# Mutations at the interface of a nanobody with ribosomal protein uS8

The target was small ribosomal subunit protein uS8 from Candidatus Liptonbacteria, possibly a single domain of it.

Target sequence: MYYDTIIRIKNASAVGKEKVKIPFTKMDEAILNILSKFRYVKSITKKGRGIKRILDVELSYRENGQPRVSEIKFISKPQKRVYKSYSDLYSVRSGYGLGIISTPKGIMTVEDARKEKVGGEYLFQVW

Starting nanobody, numbered sequentially along the chain: QVQLQESGGGLVQPGGSLRLSCAASGTIAKRFIMGWYRQAPGKERELVASIYRSGSAYYAESVEGRFTISRDNVKNTLYLQMNSLKPEDTAMYYCRDRSTNSWGQGTQVTVSS

The predicted pose of the binder on its target:
């Protein structure tokens, strides 16, 4: 589940770890590529083969040593799924954060979903 | 940029103690997280302990109860007190402020019978 992946990244960053290893899934890879693009993580490397594949995630820190992943807010939850049309998507923290949404066109940012005019399941916000 | 220099490593018998020092060229009081890391031959570098600006500390499971991280904001020095040392603690030890992209030369700790 991507919940565990995102929580693991936050917790590892909070203690100052250099890297964290995540079991591979296509969904986690898609999410992490977006986080890397926006510098919430430093890099992602796929390692291993078969069922032992992992995503080796290099964690990102600010100039003063603070983790780049400061807060996570899960929007859609197993007990209550949250779906939004593209017209109901708004910027996160006045543009200082990132919203991640799962759409029929793939996992993307809230801003990209709005540009592509697609809605979907609003997964989480990070800042 | 703050420069960090590790010292205090050496050869010690199992069950022994060492105190590592990390001298900084500037103030460390504002650093959100500082830490000690180690790299054993053939293994990846790992976090051993970290200390927050608040004074709270984190320890890797393998060293909890045996190692103590501390810092002196007046001397701008980070310490790692290592007690009850085991052969598995043999590694090159590095201190680091996560705001930098560089690693120093480190200080070697060797625990052998």
């Amino acid at each position: 589940m991507y919940y565990d992946t995102i929580i693991r990244i936050k917790n590892a960053s909070a203690v100052g770890k250099e890297k964290v290893k995540i079991p591979f899934t296509k969904m986690d890879e898609a999410i992490l590529n977006i986080l890397s693009k926006f510098r919430y993580v430093k890099s992602i490397t796929k390692k291993g083969r078969g069922i032992k594949r992992i995503l080796d995630v290099e964690l990102s820190y600010r100039e003063n040593g603070q983790p780049r992943v400061s807060e996570i807010k899960f929007i859609s939850k197993p007990q209550k799924r949250v779906y939004k049309s593209y017209s109901d998507l708004y910027s996160v923290r006045s543009g200082y954060g990132l919203g991640i949404i799962s759409t029929p066109k793939g996992i993307m940012t809230v801003e990209d979903a709005r540009k592509e005019k697609v809605g979907g399941e609003y997964l989480f916000q990070v800042w | 940029q703050v420069q960090l220099q590790e010292s205090g490593g050496g050869l010690v018998q199992p069950g022994g103690s060492l105190r590592l020092s990390c001298a900084a060229s500037g103030t460390i009081a504002k650093r959100f997280i500082m830490g000690w890391y180690r790299q054993a031959p053939g293994k990846e570098r790992e976090l051993v302990a970290s200390i927050y600006r608040s004074g709270s500390a984190y320890y890797a499971e393998s060293v909890e109860g045996r190692f103590t991280i501390s810092r002196d904001n007046v001397k701008n020095t980070l310490y790692l007190q290592m007690n009850s040392l085991k052969p598995e603690d043999t590694a090159m030890y590095y201190c680091r402020d996560r705001s930098t992209n560089s690693w120093g030369q480190g200080t070697q700790v060797t625990v052998s019978s």

All structures and changes in binding were computed predictions, not measurements.

## 1. Position 32

Mutating the binder's phenylalanine 32 to tyrosine, in CDR1, gave better predicted binding than the starting design. Phe32 had rested against Gln66 in a target loop, and Tyr32 also reached Gly65, possibly covering that loop more fully. Elsewhere, binder Trp103 gained contact with target Glu18, while binder Tyr52 stopped packing against target Ala14. The variant became the reference, the design on which further mutations were made.

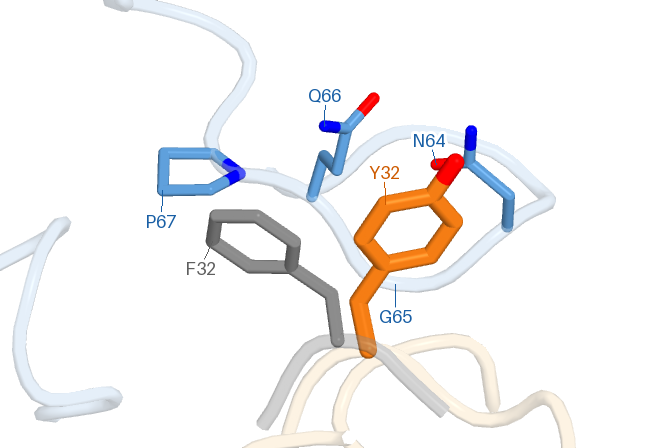
Phenylalanine 32 to tyrosine, with the old side chain in gray, the new in orange and target Asn64 to Pro67 in blue. These views use one predicted model apiece and draw its polar contacts as dashes; the text counts only contacts that most of the models share.

## 2. Positions 32, 33, 50 and 99

With tyrosine 32 to serine, isoleucine 33 to leucine, serine 50 to asparagine and serine 99 to lysine, the predicted binding outlook was strongly negative. In the reference, binder Tyr32 lay against target Gly65 and Gln66, Ile33 against Val15 and Ser99 against Glu63, while Ser50 hydrogen-bonded to the Val15 backbone. The variant could not be placed reliably, and no single mutation could be blamed. None was kept.

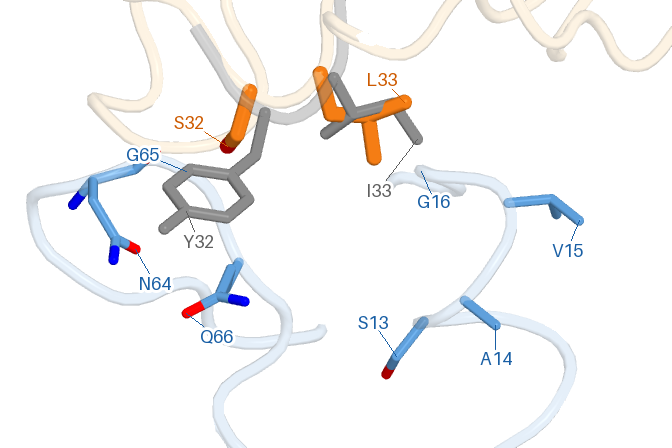
Tyrosine 32 to serine and isoleucine 33 to leucine, overlaid on the earlier pose near target Val15, Gly65 and Gln66.

## 3. Position 98

Arginine 98 to leucine, in CDR3, produced tighter predicted binding. The arginine had contacted target Gly16, Glu18 and Tyr61, without a salt bridge to the glutamate. Leucine retained Gly16 and Tyr61, suggesting that a shorter, uncharged side chain suited the surface beside the aromatic ring. This variant became the reference.

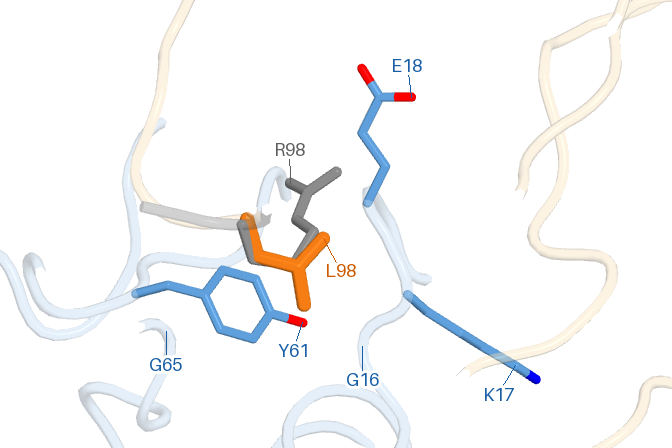
Arginine 98 to leucine, with target Gly16, Glu18 and Tyr61.

## 4. Positions 32, 96, 98 and 101

Modelling tyrosine 32 to histidine, arginine 96 to histidine, leucine 98 to serine and asparagine 101 to glutamate suggested much poorer binding. Binder Tyr32 had made a backbone hydrogen bond with target Asn64 and covered Gly65 to Pro67, and Leu98 had met Gly16 and Tyr61. Arg96 had lain near target Lys42, to which Asn101 hydrogen-bonded. Glutamate might have been expected to complement that lysine, but no dependable complex emerged to show it. The set was discarded.

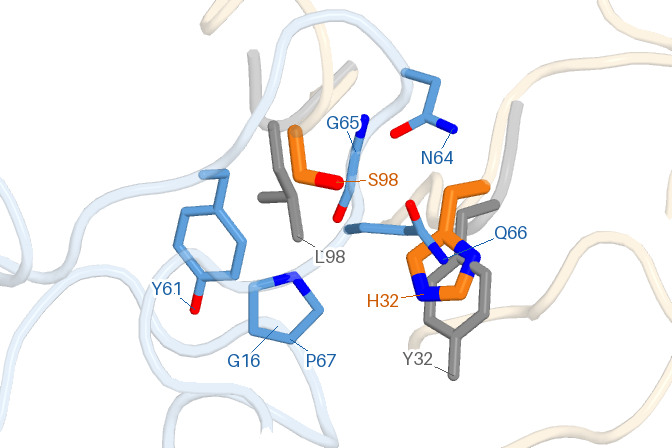
Tyrosine 32 to histidine and leucine 98 to serine, overlaid on the earlier pose near target Tyr61 and Asn64 to Pro67.

## 5. Position 56

The binder with serine 56 to arginine was expected to bind about as well as the reference. Neither side chain at this CDR2 position made lasting contact with the target, so the added charge apparently had no partner. Serine was retained.

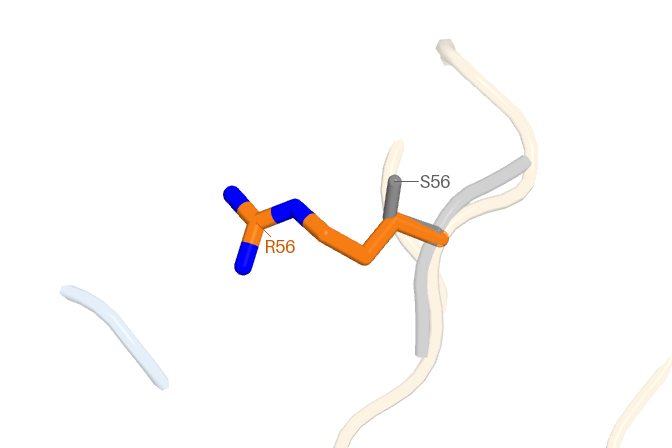
Serine 56 to arginine, with no target residue close enough to be drawn.

## 6. Positions 32, 33, 50 and 96

With tyrosine 32 to histidine, isoleucine 33 to leucine, serine 50 to asparagine and arginine 96 to leucine, predicted binding fell sharply. Binder His32 and Asn50 preserved the hydrogen bonds to the backbone of target Asn64 and Val15, although His32 did not reach Pro67. Leu33 only grazed the surface where isoleucine had packed against Val15 and Gly65, and Leu96 had no stable partner.

Binder Arg31 gained contact with target Asn64, but Asn101 lost its bond to Lys42 and Trp103 its contact with Glu18. Looser packing may have contributed, though the mutations could not be separated. The reference stood.

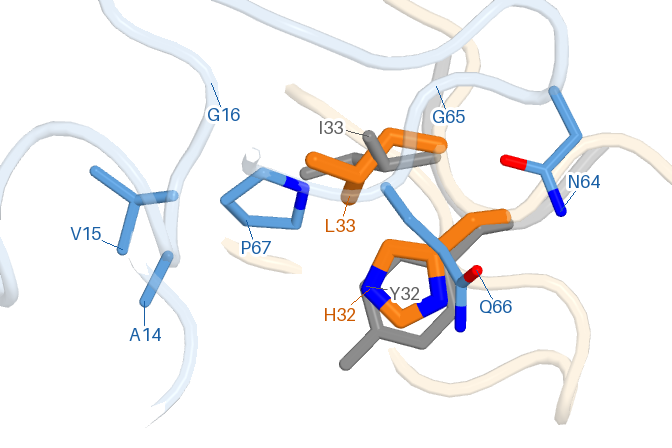
Tyrosine 32 to histidine and isoleucine 33 to leucine, with target Val15 and Asn64 to Pro67.

## 7. Position 99

Against the target, the serine 99 to proline variant performed far worse than the reference in the model. The CDR3 serine had touched target Glu63 and hydrogen-bonded to its backbone, whereas proline lay against Asn64 and Gly65. Binder Tyr32 also lost its bond with Asn64 and its contact with Pro67. Proline has no hydrogen-bond donor and restricts the backbone, which may have disturbed the fit of CDR3. It was not adopted.

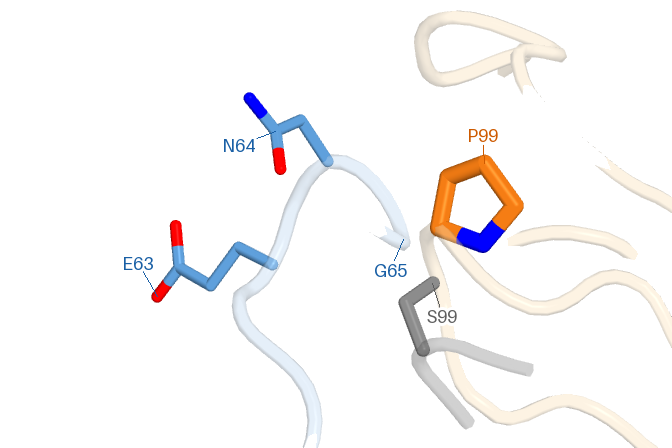
Serine 99 to proline beside target Glu63, Asn64 and Gly65, with the old binder overlaid on the new pose.

## 8. Position 96

For arginine 96 to phenylalanine, the computed outlook was also strongly negative. This CDR3 arginine had sat near the like charge of target Lys42, so removing it might have seemed helpful, yet the variant had no trustworthy binding position. The contacts did not explain this result, and arginine was kept.

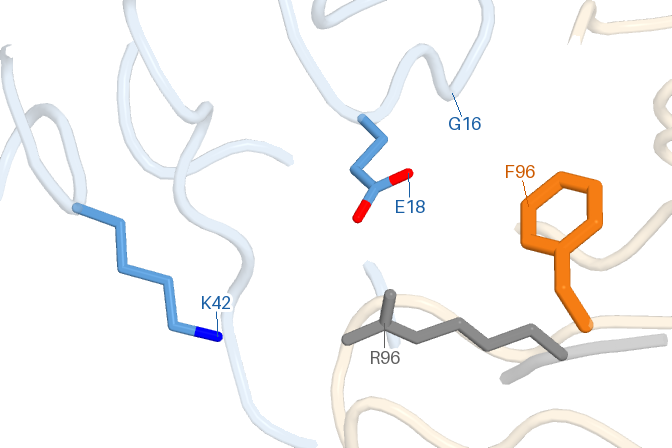
Arginine 96 to phenylalanine, with target Gly16, Glu18 and Lys42.

## 9. Position 33

Isoleucine 33 to glutamine, in CDR1, led to much weaker predicted binding. Packing against target Val15 and Gly65 gave way to hydrogen bonds with the backbone of Ala14 and Val15, at the end of a helix. These bonds apparently did not compensate for the loss of a branched hydrophobic side chain. Isoleucine remained.

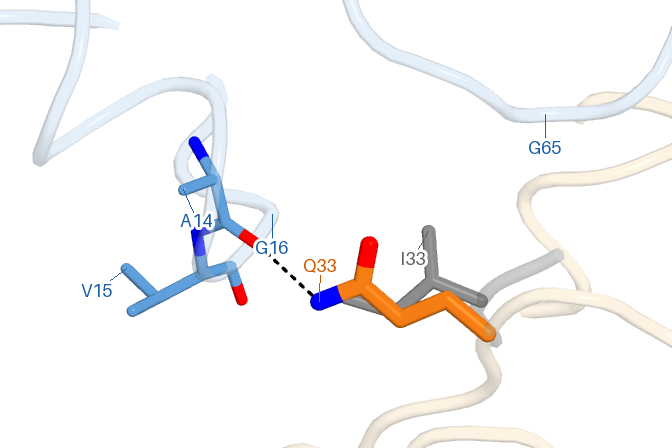
Isoleucine 33 to glutamine, with target Ala14, Val15, Gly16 and Gly65.

## 10. Positions 52, 57, 98 and 99

Evaluating tyrosine 52 to valine, alanine 57 to threonine, leucine 98 to threonine and serine 99 to threonine suggested better binding in the model. In CDR2, Val52 gave up the tyrosine's hydrogen bond to the backbone of target Ala14 and only brushed that residue, while position 57 still had no stable partner. In CDR3, Thr98 kept target Tyr61 and exchanged Gly16 for packing and a hydrogen bond at the Gly65 backbone. Thr99 rested against Asn64, in place of the serine's bond to Glu63.

Binder Ile33 gained target Gly16 and Pro67, Tyr32 lost Pro67 and its bond with Asn64, and Arg96 was no longer close to Lys42. The small polar threonines may have fitted the target loop better, but no mutation was tested alone. All four passed into the new reference.

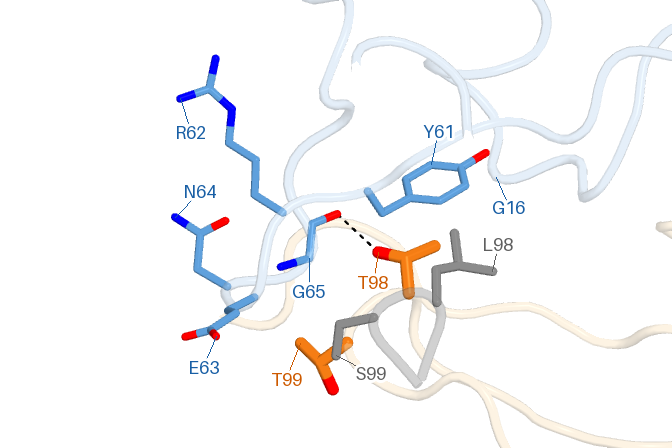
Leucine 98 to threonine and serine 99 to threonine, with target Gly16 and Tyr61 to Gly65.

## 11. Position 32

The binder with tyrosine 32 to isoleucine was predicted to bind about as tightly as the reference. Tyrosine had covered target Asn64, Gly65 and Gln66, and isoleucine kept the latter two. An aromatic ring therefore seemed dispensable in this background, although tyrosine was retained.

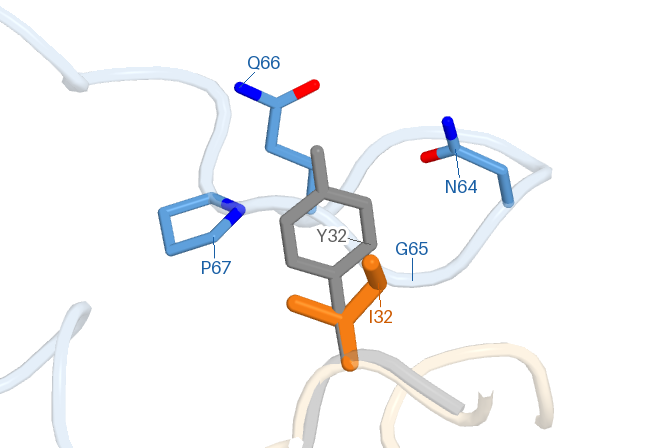
Tyrosine 32 to isoleucine, with target Asn64 to Pro67.

## 12. Position 33

With isoleucine 33 to glycine, predicted binding dropped steeply. Binder Ile33 had bridged target Val15 and Gly16 on one side and Pro67 on the other. The glycine variant could not be positioned with confidence, plausibly because this hydrophobic bridge was gone, and it was set aside.

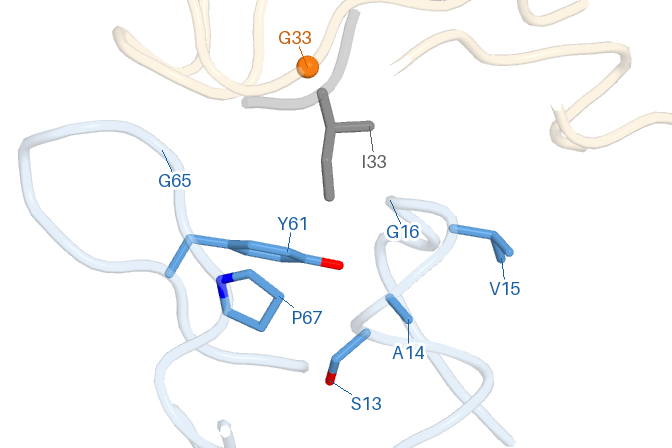
Isoleucine 33 to glycine, with target Val15, Gly16 and Pro67.

## 13. Position 33

The isoleucine 33 to alanine variant was likewise computed to perform far worse than the reference, and its placement was uncertain. A methyl group was probably too small to span target Val15, Gly16 and Pro67. Because alanine lacks glycine's unusual flexibility, missing bulk was the simpler explanation for both results. The reference was unchanged.

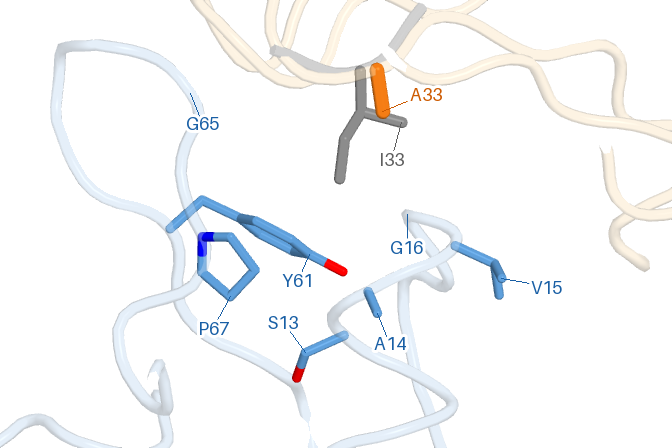
Isoleucine 33 to alanine, with target Val15, Gly16 and Pro67.

## 14. Positions 32, 50, 98 and 99

For tyrosine 32 to serine, serine 50 to proline, threonine 98 to glutamine and threonine 99 to serine, the predicted outlook was much poorer. Binder Tyr32, Thr98 and Thr99 had together held the target loop between Tyr61 and Gln66. Ser50 had hydrogen-bonded to the Val15 backbone, a role that a proline side chain cannot fill. No reliable arrangement was found, the cause remained unresolved, and the mutations were dropped.

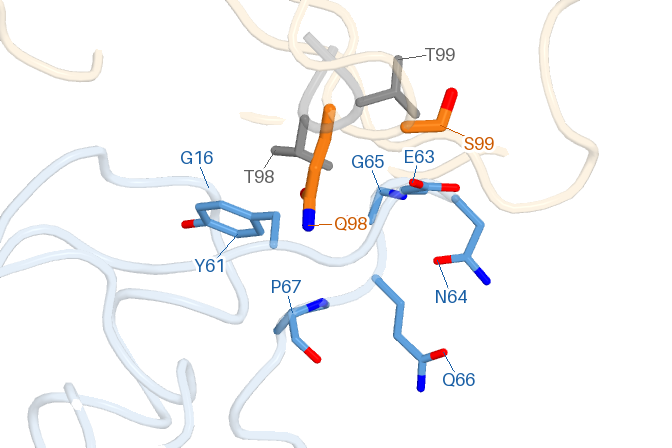
Threonine 98 to glutamine and threonine 99 to serine, overlaid on the earlier pose near target Tyr61, Asn64 and Gly65.

## 15. Position 32

Tyrosine 32 to glutamine left predicted binding essentially unaltered. Like isoleucine, glutamine lost target Asn64 but stayed against Gly65 and Gln66. The loop thus appeared to accept either a polar or a nonpolar partner here. Tyrosine stayed in the reference.

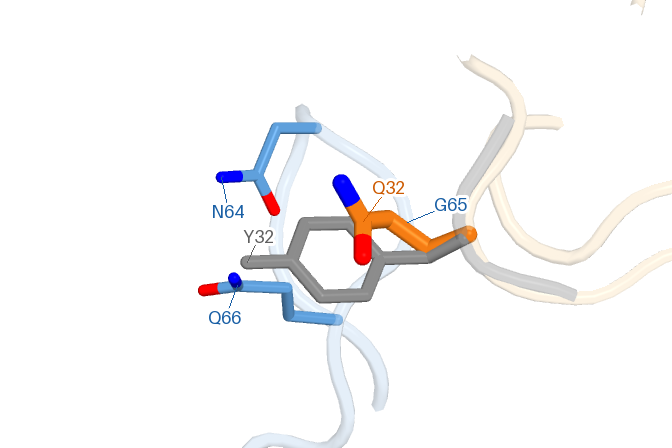
Tyrosine 32 to glutamine, with target Asn64, Gly65 and Gln66.

## 16. Positions 32, 33, 50 and 98

Modelling tyrosine 32 to histidine, isoleucine 33 to leucine, serine 50 to isoleucine and threonine 98 to glutamine pointed to far weaker binding. The set altered the binder's packing against both target Val15 and the Tyr61 to Pro67 loop, and removed the hydroxyls of Ser50 and Thr98, residues that had bonded to the Val15 and Gly65 backbones. Without a credible model of the complex, these effects could not be distinguished. The variant was not carried forward.

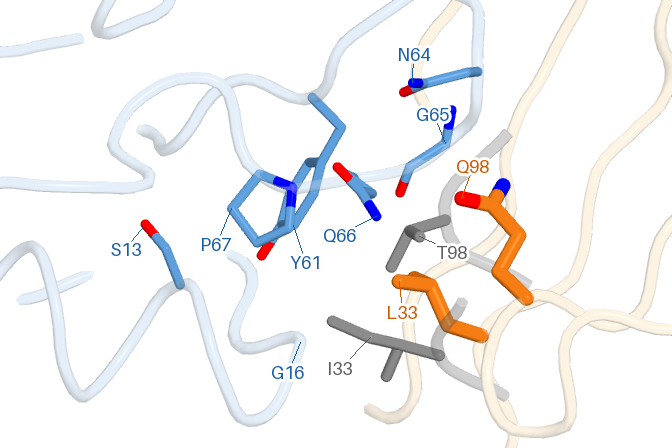
Isoleucine 33 to leucine and threonine 98 to glutamine, overlaid on the earlier pose near target Gly16, Tyr61, Gly65 and Pro67.

## The resulting design and the target's preferences

The best design came from trial 10 and differed from the start by Tyr32, Val52, Thr57, Thr98 and Thr99. It was predicted to bind far better than the starting nanobody, through a confidently modelled interface.

Final sequence: QVQLQESGGGLVQPGGSLRLSCAASGTIAKRYIMGWYRQAPGKERELVASIVRSGSTYYAESVEGRFTISRDNVKNTLYLQMNSLKPEDTAMYYCRDTTTNSWGQGTQVTVSS

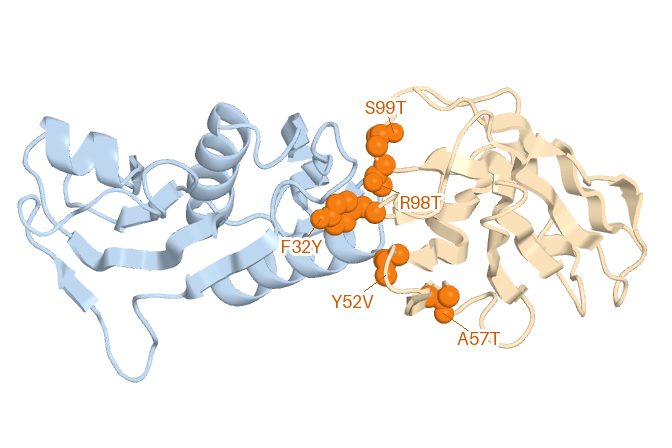
The final complex, with the target in pale blue, the binder in pale orange and side chains differing from the start as orange spheres.

The predictions favored a binder that gripped both the target's Val15 to Glu18 segment and its Tyr61 to Pro67 loop, with a bulky hydrophobic isoleucine at position 33 bridging them. Along the loop, they favored an uncharged residue at 98, first leucine and then threonine in combination with Thr99. Position 32 preferred tyrosine to phenylalanine and later tolerated isoleucine or glutamine.

Around the segment, binder Tyr37 and Ser50 hydrogen-bonded to the backbone of target Gly16 and Val15, while Leu47 and Tyr58 packed against Val15 and Lys17. Binder Arg45 formed a salt bridge with target Glu18, which Trp103 also touched. Further out, binder Glu44 paired with target Lys21 despite the nearby Asp56, and Asn101 bonded to Lys42. None of these binder residues was mutated alone, so their individual importance remained untested.

The predictions argued against glycine, alanine or glutamine at binder position 33, phenylalanine at 96 and proline at 99. Every variant that replaced Ile33, Ser50 or Arg96 was predicted to bind far worse, although Ser50 was only ever changed alongside other residues.